Mutating a minibinder against 2,3-dihydroxybenzoate-2,3-dehydrogenase

The starting design is a 79-residue minibinder that lays one strand alongside a strand of its target, 2,3-dihydroxybenzoate-2,3-dehydrogenase from Gammaproteobacteria.

Target: MDVADAAQVAQVCQRLLAETERLDVLVNAAGILRMGATDQLSKEDWQQTFAVNVGGAFNLFQQTMNQFRRQRGGAIVTVASDAAHTPRIGMSAYGASKAALKSLALSVGLELAGSGVRCNVVSPGSTDTDMQRTLWVSDDAEEQRIRGFWRAV

Starting binder: DDDVEFHVTLKIEQKDDGILKITITVNRADDDDDDDDSKEYELELPADGFIMMRIEYDDDDDKLKITIYIDGEKYEYEF

Modelled complex:
């Protein structure tokens, strides 16, 4: 699937959300790398990097935010990169795209904050990261809702 | 009135070739937790992919069912 294609993302997300009553975790891992010095990088490589790494995440957020808001819970994990703030030779488009992605994910997190949805950005690269979620199921309540905590390490 | 508690941990590591290694760890905490009922599943995700997860408790079977969609393909696990 091409996450940069909004129609494909919409079709896949609509099918998946029709199969389930609840979306507990979205991991947005869209991230292609096109290497090149900035003055040698093709316009197509630049455009495709942003279309996938930023546009793909935008498409996924558009198709899932209402579901998260409606269910009043869940977690979104967005995979950025330390290249977003620690530059590396040949990675200017990638690093720029991951910085933009981080900004977008933080904005989505603010928009969903009143709904109990957790939105975390993880930056794998020079440091291993993980996320943890604790599921509580109580038999003294009629709710079977999944509750969890996410942290990056 | 026993509560059932599951801890679901996602660990995300980026490998050198841009592929993500995702480790899903489920720990069941109960009164008899001196046994580590920890179960793990590892999967690899291409750099242009996404994952959706459905986590549900089946109180008839007393099991946690995790359904994972990787780029639209469905995988089911019980814990």
């Amino acid at each position: 699937m091409d996450v940069a294609d909004a129609a494909q993302v919409a079709q896949v997300c609509q099918r998946l959300l029709a199969e389930t009553e609840r979306l507990d975790v979205l991991v947005n891992a869209a991230g292609i790398l096109r290497m090149g010095a900035t003055d040698q990088l093709s316009k197509e490589d630049w455009q495709q990097t942003f279309a996938v790494n930023v546009g793909g995440a935008f498409n996924l957020f558009q198709q899932t935010m209402n579901q998260f808001r409606r269910q009043r819970g869940g977690a979104i994990v967005t995979v950025a990169s330390d290249a977003a703030h620690t530059p590396r030779i040949g990675m200017s488009a990638y690093g720029a795209s991951k910085a933009a992605l981080k900004s977008l994910a933080l904005s989505v997190g603010l928009e969903l904050a009143g709904s109990g949805v957790r939105c975390n950005v993880v930056s794998p690269g020079s440091t291993d990261t993980d996320m943890q979620r604790t599921l509580w199921v109580s038999d003294d309540a009629e709710e079977q809702r999944i509750r969890g905590f996410w942290r990056a390490v | 009135d026993d509560d059932v508690e599951f801890h679901v941990t996602l660990k995300i590591e980026q490998k050198d070739d841009g592929i993500l290694k995702i480790t899903i760890t489920v720990n069941r905490a109960d009164d008899d937790d001196d046994d580590d009922d920890s179960k793990e599943y590892e999967l690899e995700l291409p750099a242009d992919g996404f994952i959706m997860m459905r986590i549900e408790y089946d109180d008839d079977d007393d099991k946690l069912k995790i359904t994972i969609y990787i780029d639209g393909e469905k995988y089911e696990y019980e814990f």

The binder's fourth strand pairs through backbone hydrogen bonds with target Asp24, Val25 and Val27, and the preceding loop bonds to target Ala29 through Gly31. Binder Phe50 and Met52 reach toward neighboring helices.

All structures and outcomes here are computed, with each verdict coming from a modelled interface and none from an experiment. Each mutant is compared with the parent, the best design so far. Residues belong to the binder unless marked as the target's.

1. Thr9→Tyr/Ile12→Thr/Met52→His/Tyr57→Trp changes two contact residues: Ile12 rests on target Val79, and Met52 among target Cys13, Leu16, Leu23 and Leu26. Predicted binding is much weaker, and the model cannot place the binder reliably. Putting polar groups into both greasy spots is a plausible cause.

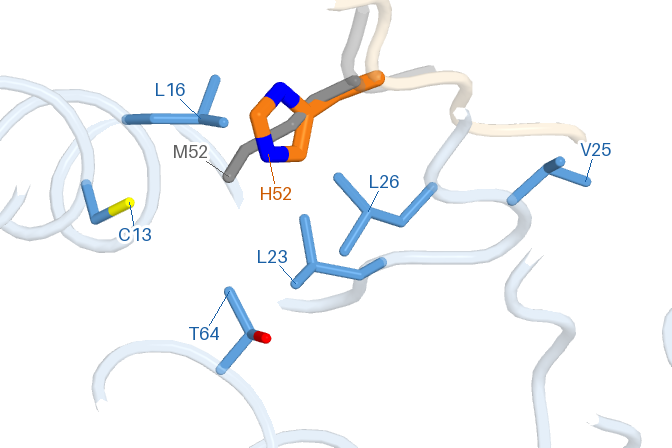
Met52→His near target Cys13, Leu16, Leu23 and Leu26, with the old side chain gray, the new one orange and target residues blue. Dashes in these pictures mark polar contacts in a single prediction; some don't hold up in repeat predictions, and the text doesn't count them.

2. In Val8→Ile/Thr9→Ile/Ile55→Leu/Tyr57→Leu, only Ile55 starts with a steady contact, to target Asp24. The mutant is a poorer predicted binder. Leu55 keeps that contact, while Ile8, Ile9 and Leu57 reach target Leu135, Gln132 and Asp139, respectively. These added contacts leave the decline unexplained.

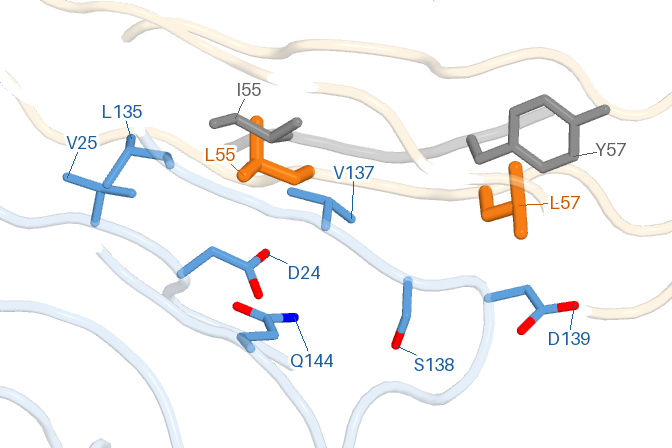
Ile55→Leu/Tyr57→Leu with target Asp24, Val137 and Asp139.

3. Asp1→Tyr/Val8→Tyr/Met52→His/Tyr57→Phe alters three residues with no steady contact, plus Met52 in its hydrophobic pocket. The calculation strongly disfavors it and finds no dependable arrangement. His52 is shared with mutant 1, which suggests that its polar ring suits the pocket badly.

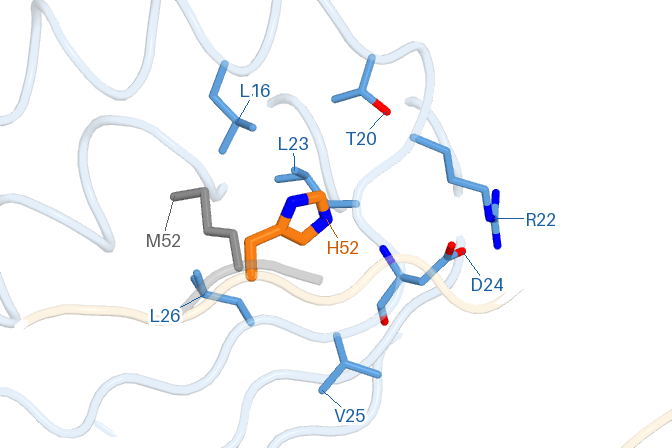
Met52→His beside target Leu16, Leu23 and Leu26.

4. Ala47→Ser/Arg54→Ala/Ile55→Phe/Asp59→Lys replaces residues touching target Gly31, Arg22 and Asp24, along with the free Asp59. Predicted binding is improved, and this becomes the parent. Ser47 adds a hydrogen bond to target Gly31, Ala54 nestles against target Leu16, Thr20 and Arg22, and Phe55 gains target Val25. Phe50 and Met52 also reach target Val12. Removing a long, positive side chain beside a target arginine may let the strand settle closer, though no mutation is tested alone.

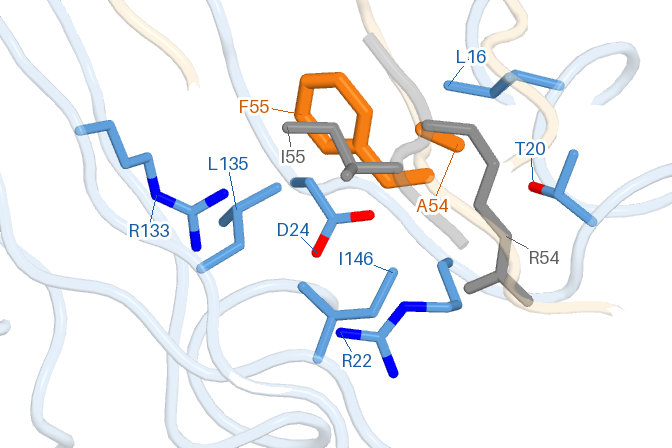
Arg54→Ala/Ile55→Phe with target Leu16, Thr20, Arg22 and Asp24.

5. Next comes Val4→Leu/Leu10→Phe/Ser47→Asn/Met53→Glu. Leu10 grazes target Val27 and Met131, Ser47 bonds to target Gly31, and Met53 lies on target Val25. Predicted binding is much weaker, with no trustworthy placement. A charge against that valine could be costly, as could extra bulk at position 10.

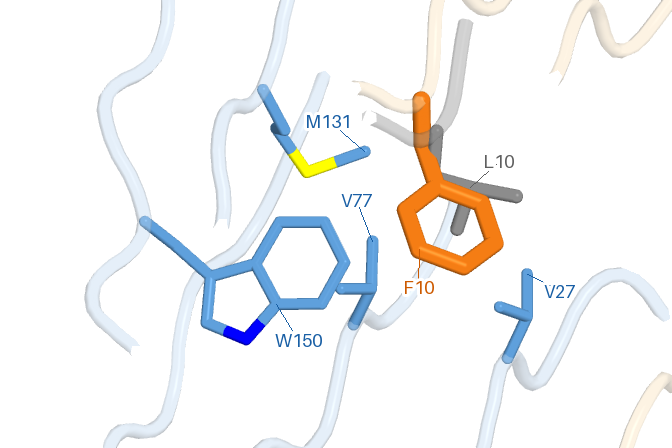
Leu10→Phe near target Val27, Val77, Met131 and Trp150.

6. Asp2→Ala/His7→Phe/Asp48→Pro/Met52→Phe involves Asp48, which brushes the target loop around Gly31, and the pocket residue Met52. The calculation disfavors it. The binder shifts: Phe52 trades target Val12, Cys13 and Leu26 for Leu16, Leu17 and Thr20, and Ser47 loses its backbone bond to target Gly31. The rigid ring may fit less well than methionine, or proline may distort the loop.

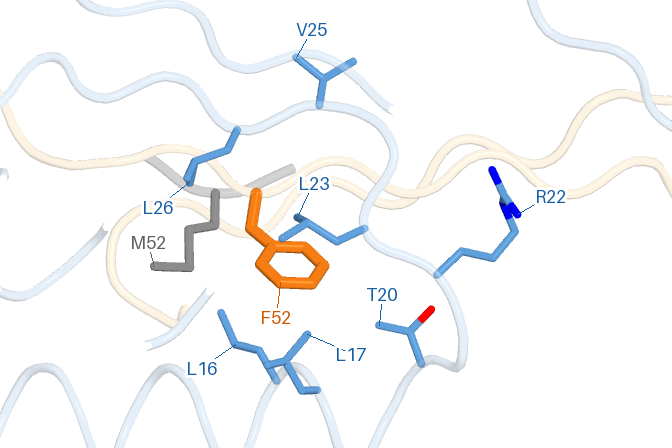
Met52→Phe among target Leu16, Leu17, Thr20 and Leu23.

7. With Glu5→Gln/Asp48→Tyr/Ala54→Leu/Asp71→Gly, the main contacts involved are Ala54 against target Leu16, Thr20 and Arg22, and Asp71 against target Met1. Predicted binding is sharply reduced. Leu54 misses target Leu16, Gly71 touches nothing steadily, and Phe50 and Met52 lose target Val12. The larger residue at 54 may prop the strand away from the helix.

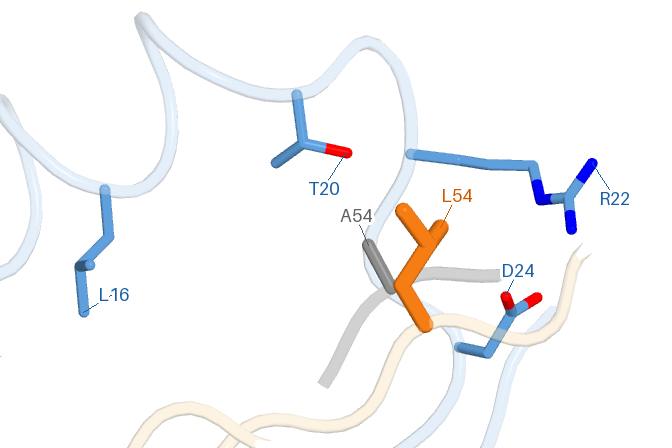
Ala54→Leu beside target Leu16, Thr20 and Arg22.

8. Val8→Ile/Phe50→Arg/Ile51→Trp/Lys59→Tyr changes Phe50, which sits among target Met1, Val3, Val12 and Leu60, and Ile51, which covers target Val27. This is a far poorer predicted binder, and its position is uncertain. Arginine would bring charge into a hydrophobic patch, and tryptophan may crowd the paired strands.

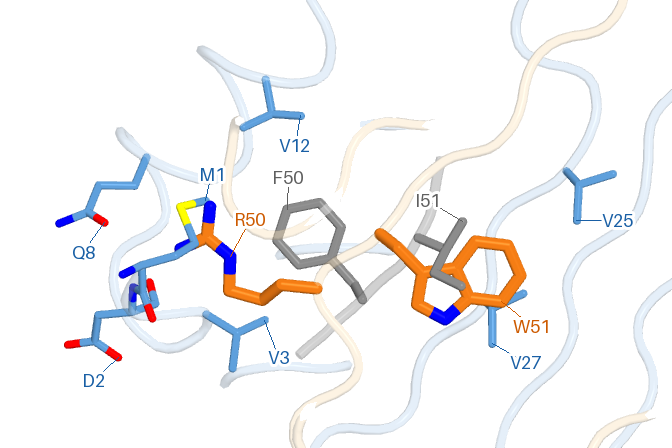
Phe50→Arg/Ile51→Trp, laid onto the parent's pose, with target Met1, Val3, Val12 and Val27.

9. Asp2→Glu/Glu5→Gln/Met52→Glu/Met53→Phe swaps two free residues and the methionines facing target Leu23, Leu26 and Val25. Predicted binding is much weaker, and no convincing complex emerges. Burying a carboxylate at 52 is the likeliest problem, in keeping with the histidine mutants.

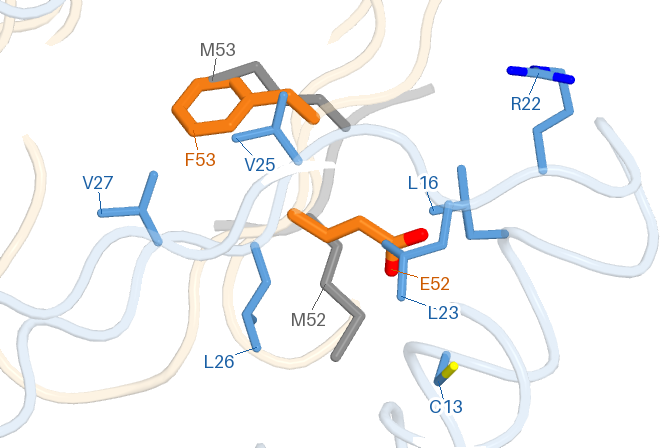
Met52→Glu/Met53→Phe, overlaid on the parent's pose, with target Cys13, Leu23, Val25 and Leu26.

10. In Val4→Phe/Gly49→Tyr/Glu56→Gln/Lys74→Asp, the outgoing Gly49 bonds to the backbone of target Ala29 and Ala30, Glu56 touches target Thr20, and Lys74 forms a salt bridge with target Glu19. The mutant is strongly disfavored by the calculation. The binder moves, and the backbone bonds at 47 and 49 disappear, although Asp74 finds target Arg15 and Gln56 bonds to target Leu16. The loop may need glycine's small size and flexibility.

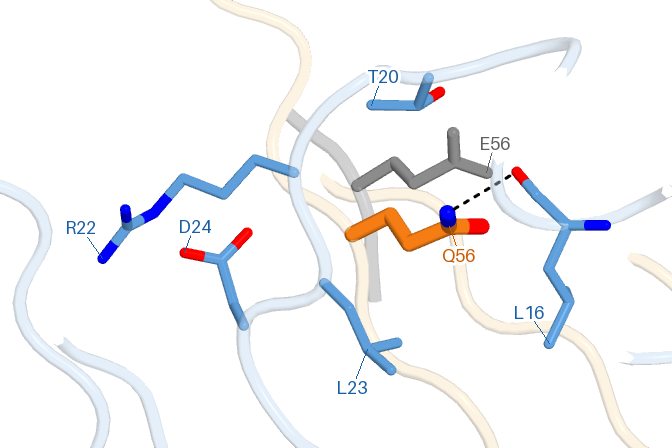
Glu56→Gln near target Leu16, Thr20 and Leu23, with the old binder laid onto the new pose.

11. Asp1→Glu/Leu10→Ile/Lys59→Ser/Asp71→Lys affects Leu10's light touch on target Val27 and Met131, and Asp71's contact with target Met1. Predicted binding is reduced. Ile10 meets target Val25 instead, and Lys71 has no steady partner. Either change could contribute, but these small differences offer no firm explanation.

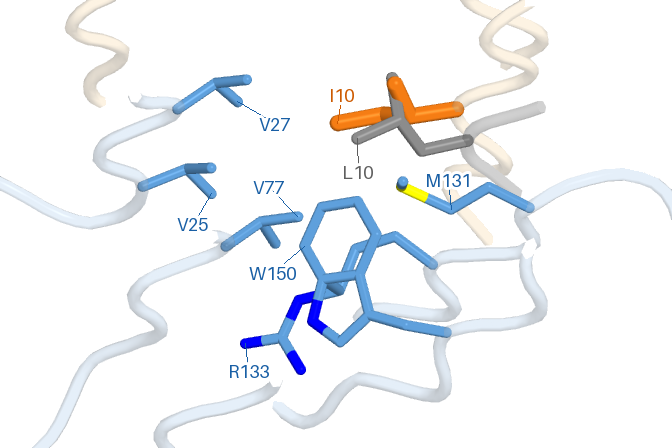
Leu10→Ile with target Val25, Val27 and Met131.

12. Ile51→Val/Ala54→Phe/Phe55→Tyr/Leu64→Val covers the free Leu64 and three strand residues, which touch target Val27, the Leu16 to Arg22 stretch, and Asp24 and Val25. It is a much poorer predicted binder. Phe54 retains only target Thr20, Tyr55 loses target Val25, and Phe50 and Met52 again leave target Val12. The echo of mutant 7 points to crowding at 54.

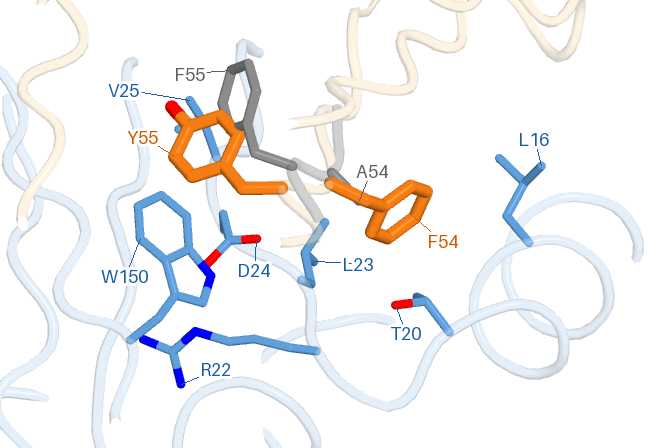
Ala54→Phe/Phe55→Tyr near target Leu16, Thr20, Asp24 and Val25.

13. Val4→Ile/Ile51→Met/Glu56→Asn/Lys59→Arg changes two residues without steady contacts, plus Ile51 on target Val27 and Glu56 on target Thr20. Predicted binding is stronger, so this mutant takes over as parent. Ile4 pairs with the backbone of target Val137, Asn56 bonds to the backbone of target Thr20, and Met51 keeps its predecessor's contacts. Arg59 just reaches target Asp139 and Asp140. The new hydrogen bonds may explain the gain, but the credit cannot be divided.

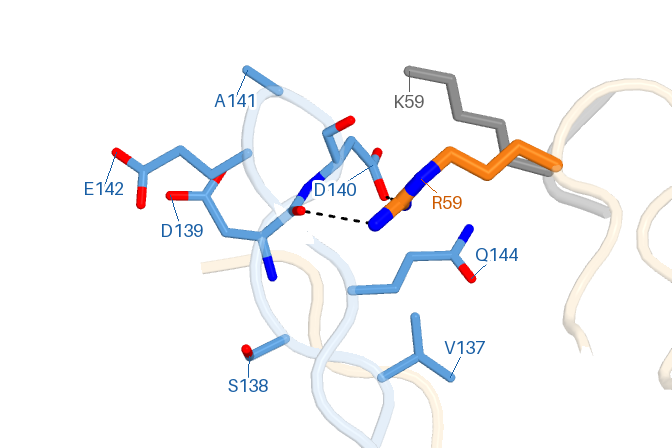
Lys59→Arg near target Val137, Ser138, Asp139 and Asp140.

14. For Leu10→Ile/Asp48→Ala/Phe50→Val/Ala54→Leu, the parent has Leu10 on target Met131 and Trp150, Asp48 on target Ile32, Phe50 on target Met1, Val12 and Leu60, and Ala54 against target Leu16, Thr20 and Arg22. Predicted binding is greatly reduced. The binder slides, Ile10 switches to target Val25, Val50 loses target Val12, and Leu54 keeps only target Thr20. Too little bulk at 50 and too much at 54 may both matter.

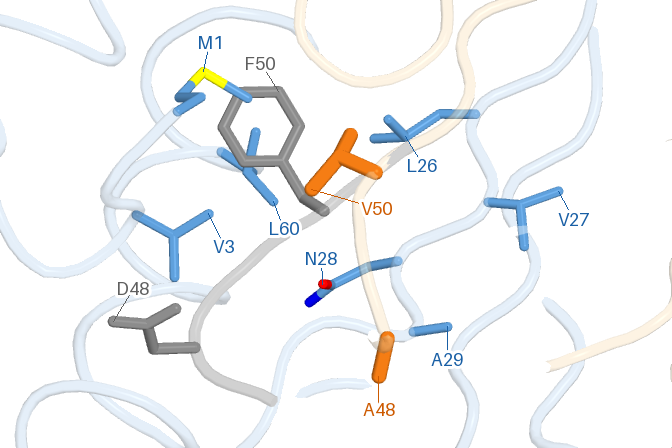
Asp48→Ala/Phe50→Val with target Met1, Val3, Ala29 and Leu60.

15. Asp3→Glu/Leu10→Gln/Phe50→Val/Ala54→Ser revisits three of those sites and Asp3, which touches target Ser138. Predicted binding is weaker. Gln10 gives up its hold on target Met131 and Trp150, and Val50 again misses target Val12. Ser54 hydrogen-bonds to target Thr20 and Arg22, and its small size may be why this mutant suffers less than the previous one.

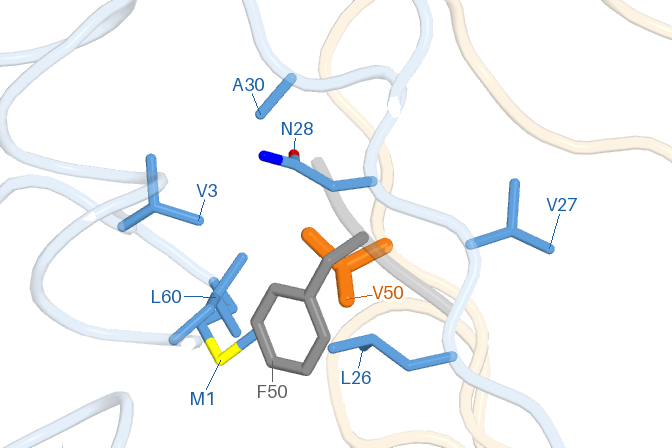
Phe50→Val near target Met1, Val3 and Leu60.

16. In Asp3→Glu/Glu13→His/Tyr57→Trp/Arg59→Ile, the old residues lie near target Ser138, Asp128, Val137 and Asp139, respectively. The calculation strongly disfavors the set. His13 replaces a like-charge pairing with a hydrogen bond, but the binder shifts, Trp57 lands on target Asp24 and Val25, and Ile4 loses its bond to target Val137. Tryptophan may be pulling the strand out of register.

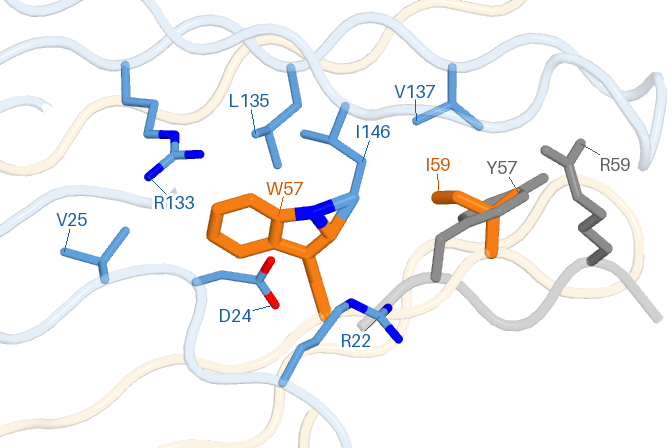
Tyr57→Trp/Arg59→Ile with target Asp24, Val25, Leu135 and Val137, the old binder laid onto the new pose.

17. Asp2→Gly/Gln14→Arg/Phe50→Asn/Arg59→Asn includes Gln14, which rests on target Pro124, and Phe50 in its hydrophobic patch. The result is a far poorer predicted binder that the model cannot position with confidence. Like arginine before it, asparagine is probably too polar for position 50.

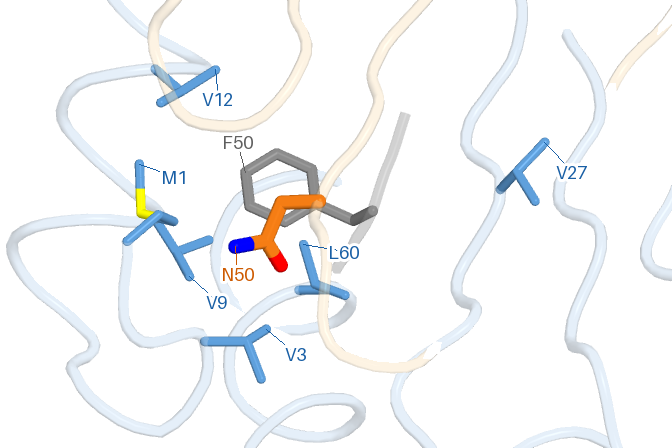
Phe50→Asn, set onto the parent's pose, with target Met1, Val3, Val12 and Leu60.

18. Glu5→Pro/Ser47→Pro/Met52→Leu/Lys74→Arg alters partners of target Trp136, Gly31, the Leu23 pocket and Glu19, in that order. Predicted binding is much weaker. Leu52 fills the pocket, and Pro47 and Arg74 keep their bonds, but the binder moves and Ile4 and Phe6 lose their backbone pairing with the target. Pro5 is the likeliest cause, since proline lacks a backbone NH and disrupts strands.

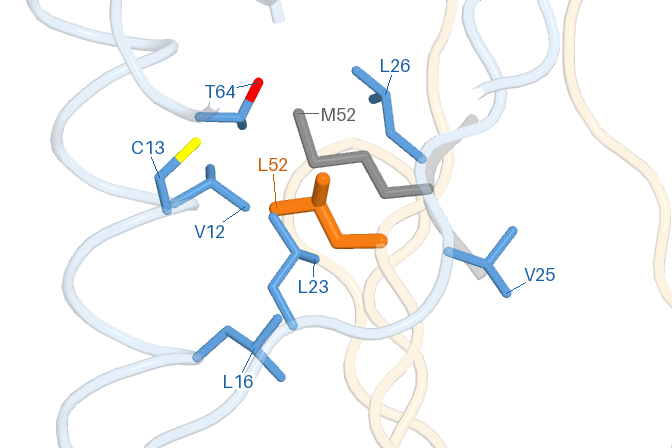
Met52→Leu among target Val12, Cys13, Leu16, Leu23 and Leu26.

19. Ser47→Ala/Arg59→Lys/Tyr69→Phe/Asp71→Asn changes residues at target Gly31, near target Asp139, against target Val12, Arg15 and Leu16, and on target Met1. Predicted binding is essentially unchanged, and the parent stays. Ala47 and Phe69 preserve the old contacts, while Lys59 bonds to target Asp139. The hydroxyls at 47 and 69 appear dispensable.

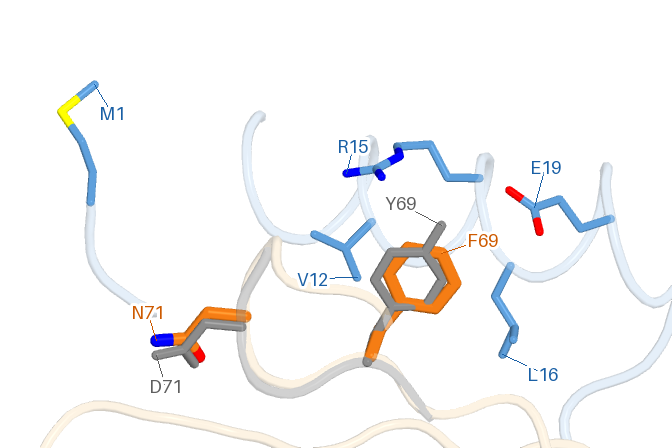
Tyr69→Phe/Asp71→Asn with target Met1, Val12, Arg15 and Leu16.

The best design is mutant 13, a far better predicted binder than the start, with a confidently modelled interface. It carries Val4→Ile/Ala47→Ser/Ile51→Met/Arg54→Ala/Ile55→Phe/Glu56→Asn/Asp59→Arg.

Final binder: DDDIEFHVTLKIEQKDDGILKITITVNRADDDDDDDDSKEYELELPSDGFMMMAFNYDRDDDKLKITIYIDGEKYEYEF

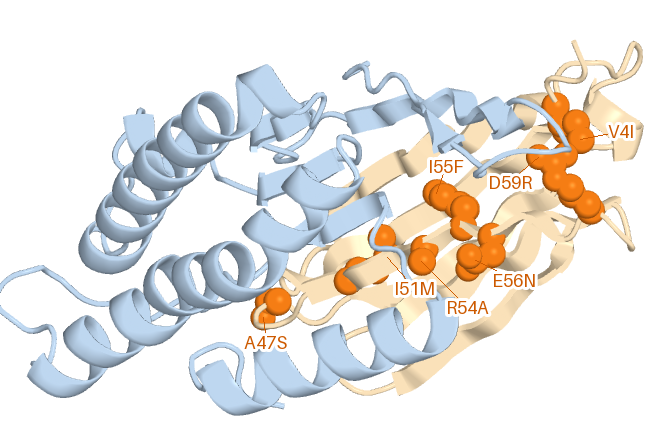
The final complex, with the target pale blue, the binder pale orange and side chains that differ from the start as orange spheres.

The predictions favor a binder that pairs with two stretches of target backbone. Binder residues 47 to 55 run along target Arg22 to Gly31, and binder residues 4 to 12 along target Thr129 to Val137. Because mutations come in groups, the side-chain preferences are inferences. They point to a large hydrophobe such as phenylalanine at 50, methionine at 52 for the leucine-lined pocket, and a small residue at 54 beside target Thr20. The favored design also has leucine at 10, glycine at 49, methionines at 51 and 53, phenylalanine at 55, asparagine at 56 and a positive charge at 74 facing target Glu19.

The calculations argue against polar or charged residues at 50, 52 and 53, bulk at 49 and 54, tryptophan at 57, and proline within the first strand. Extra contacts seem to help little when they come at the expense of the backbone pairing.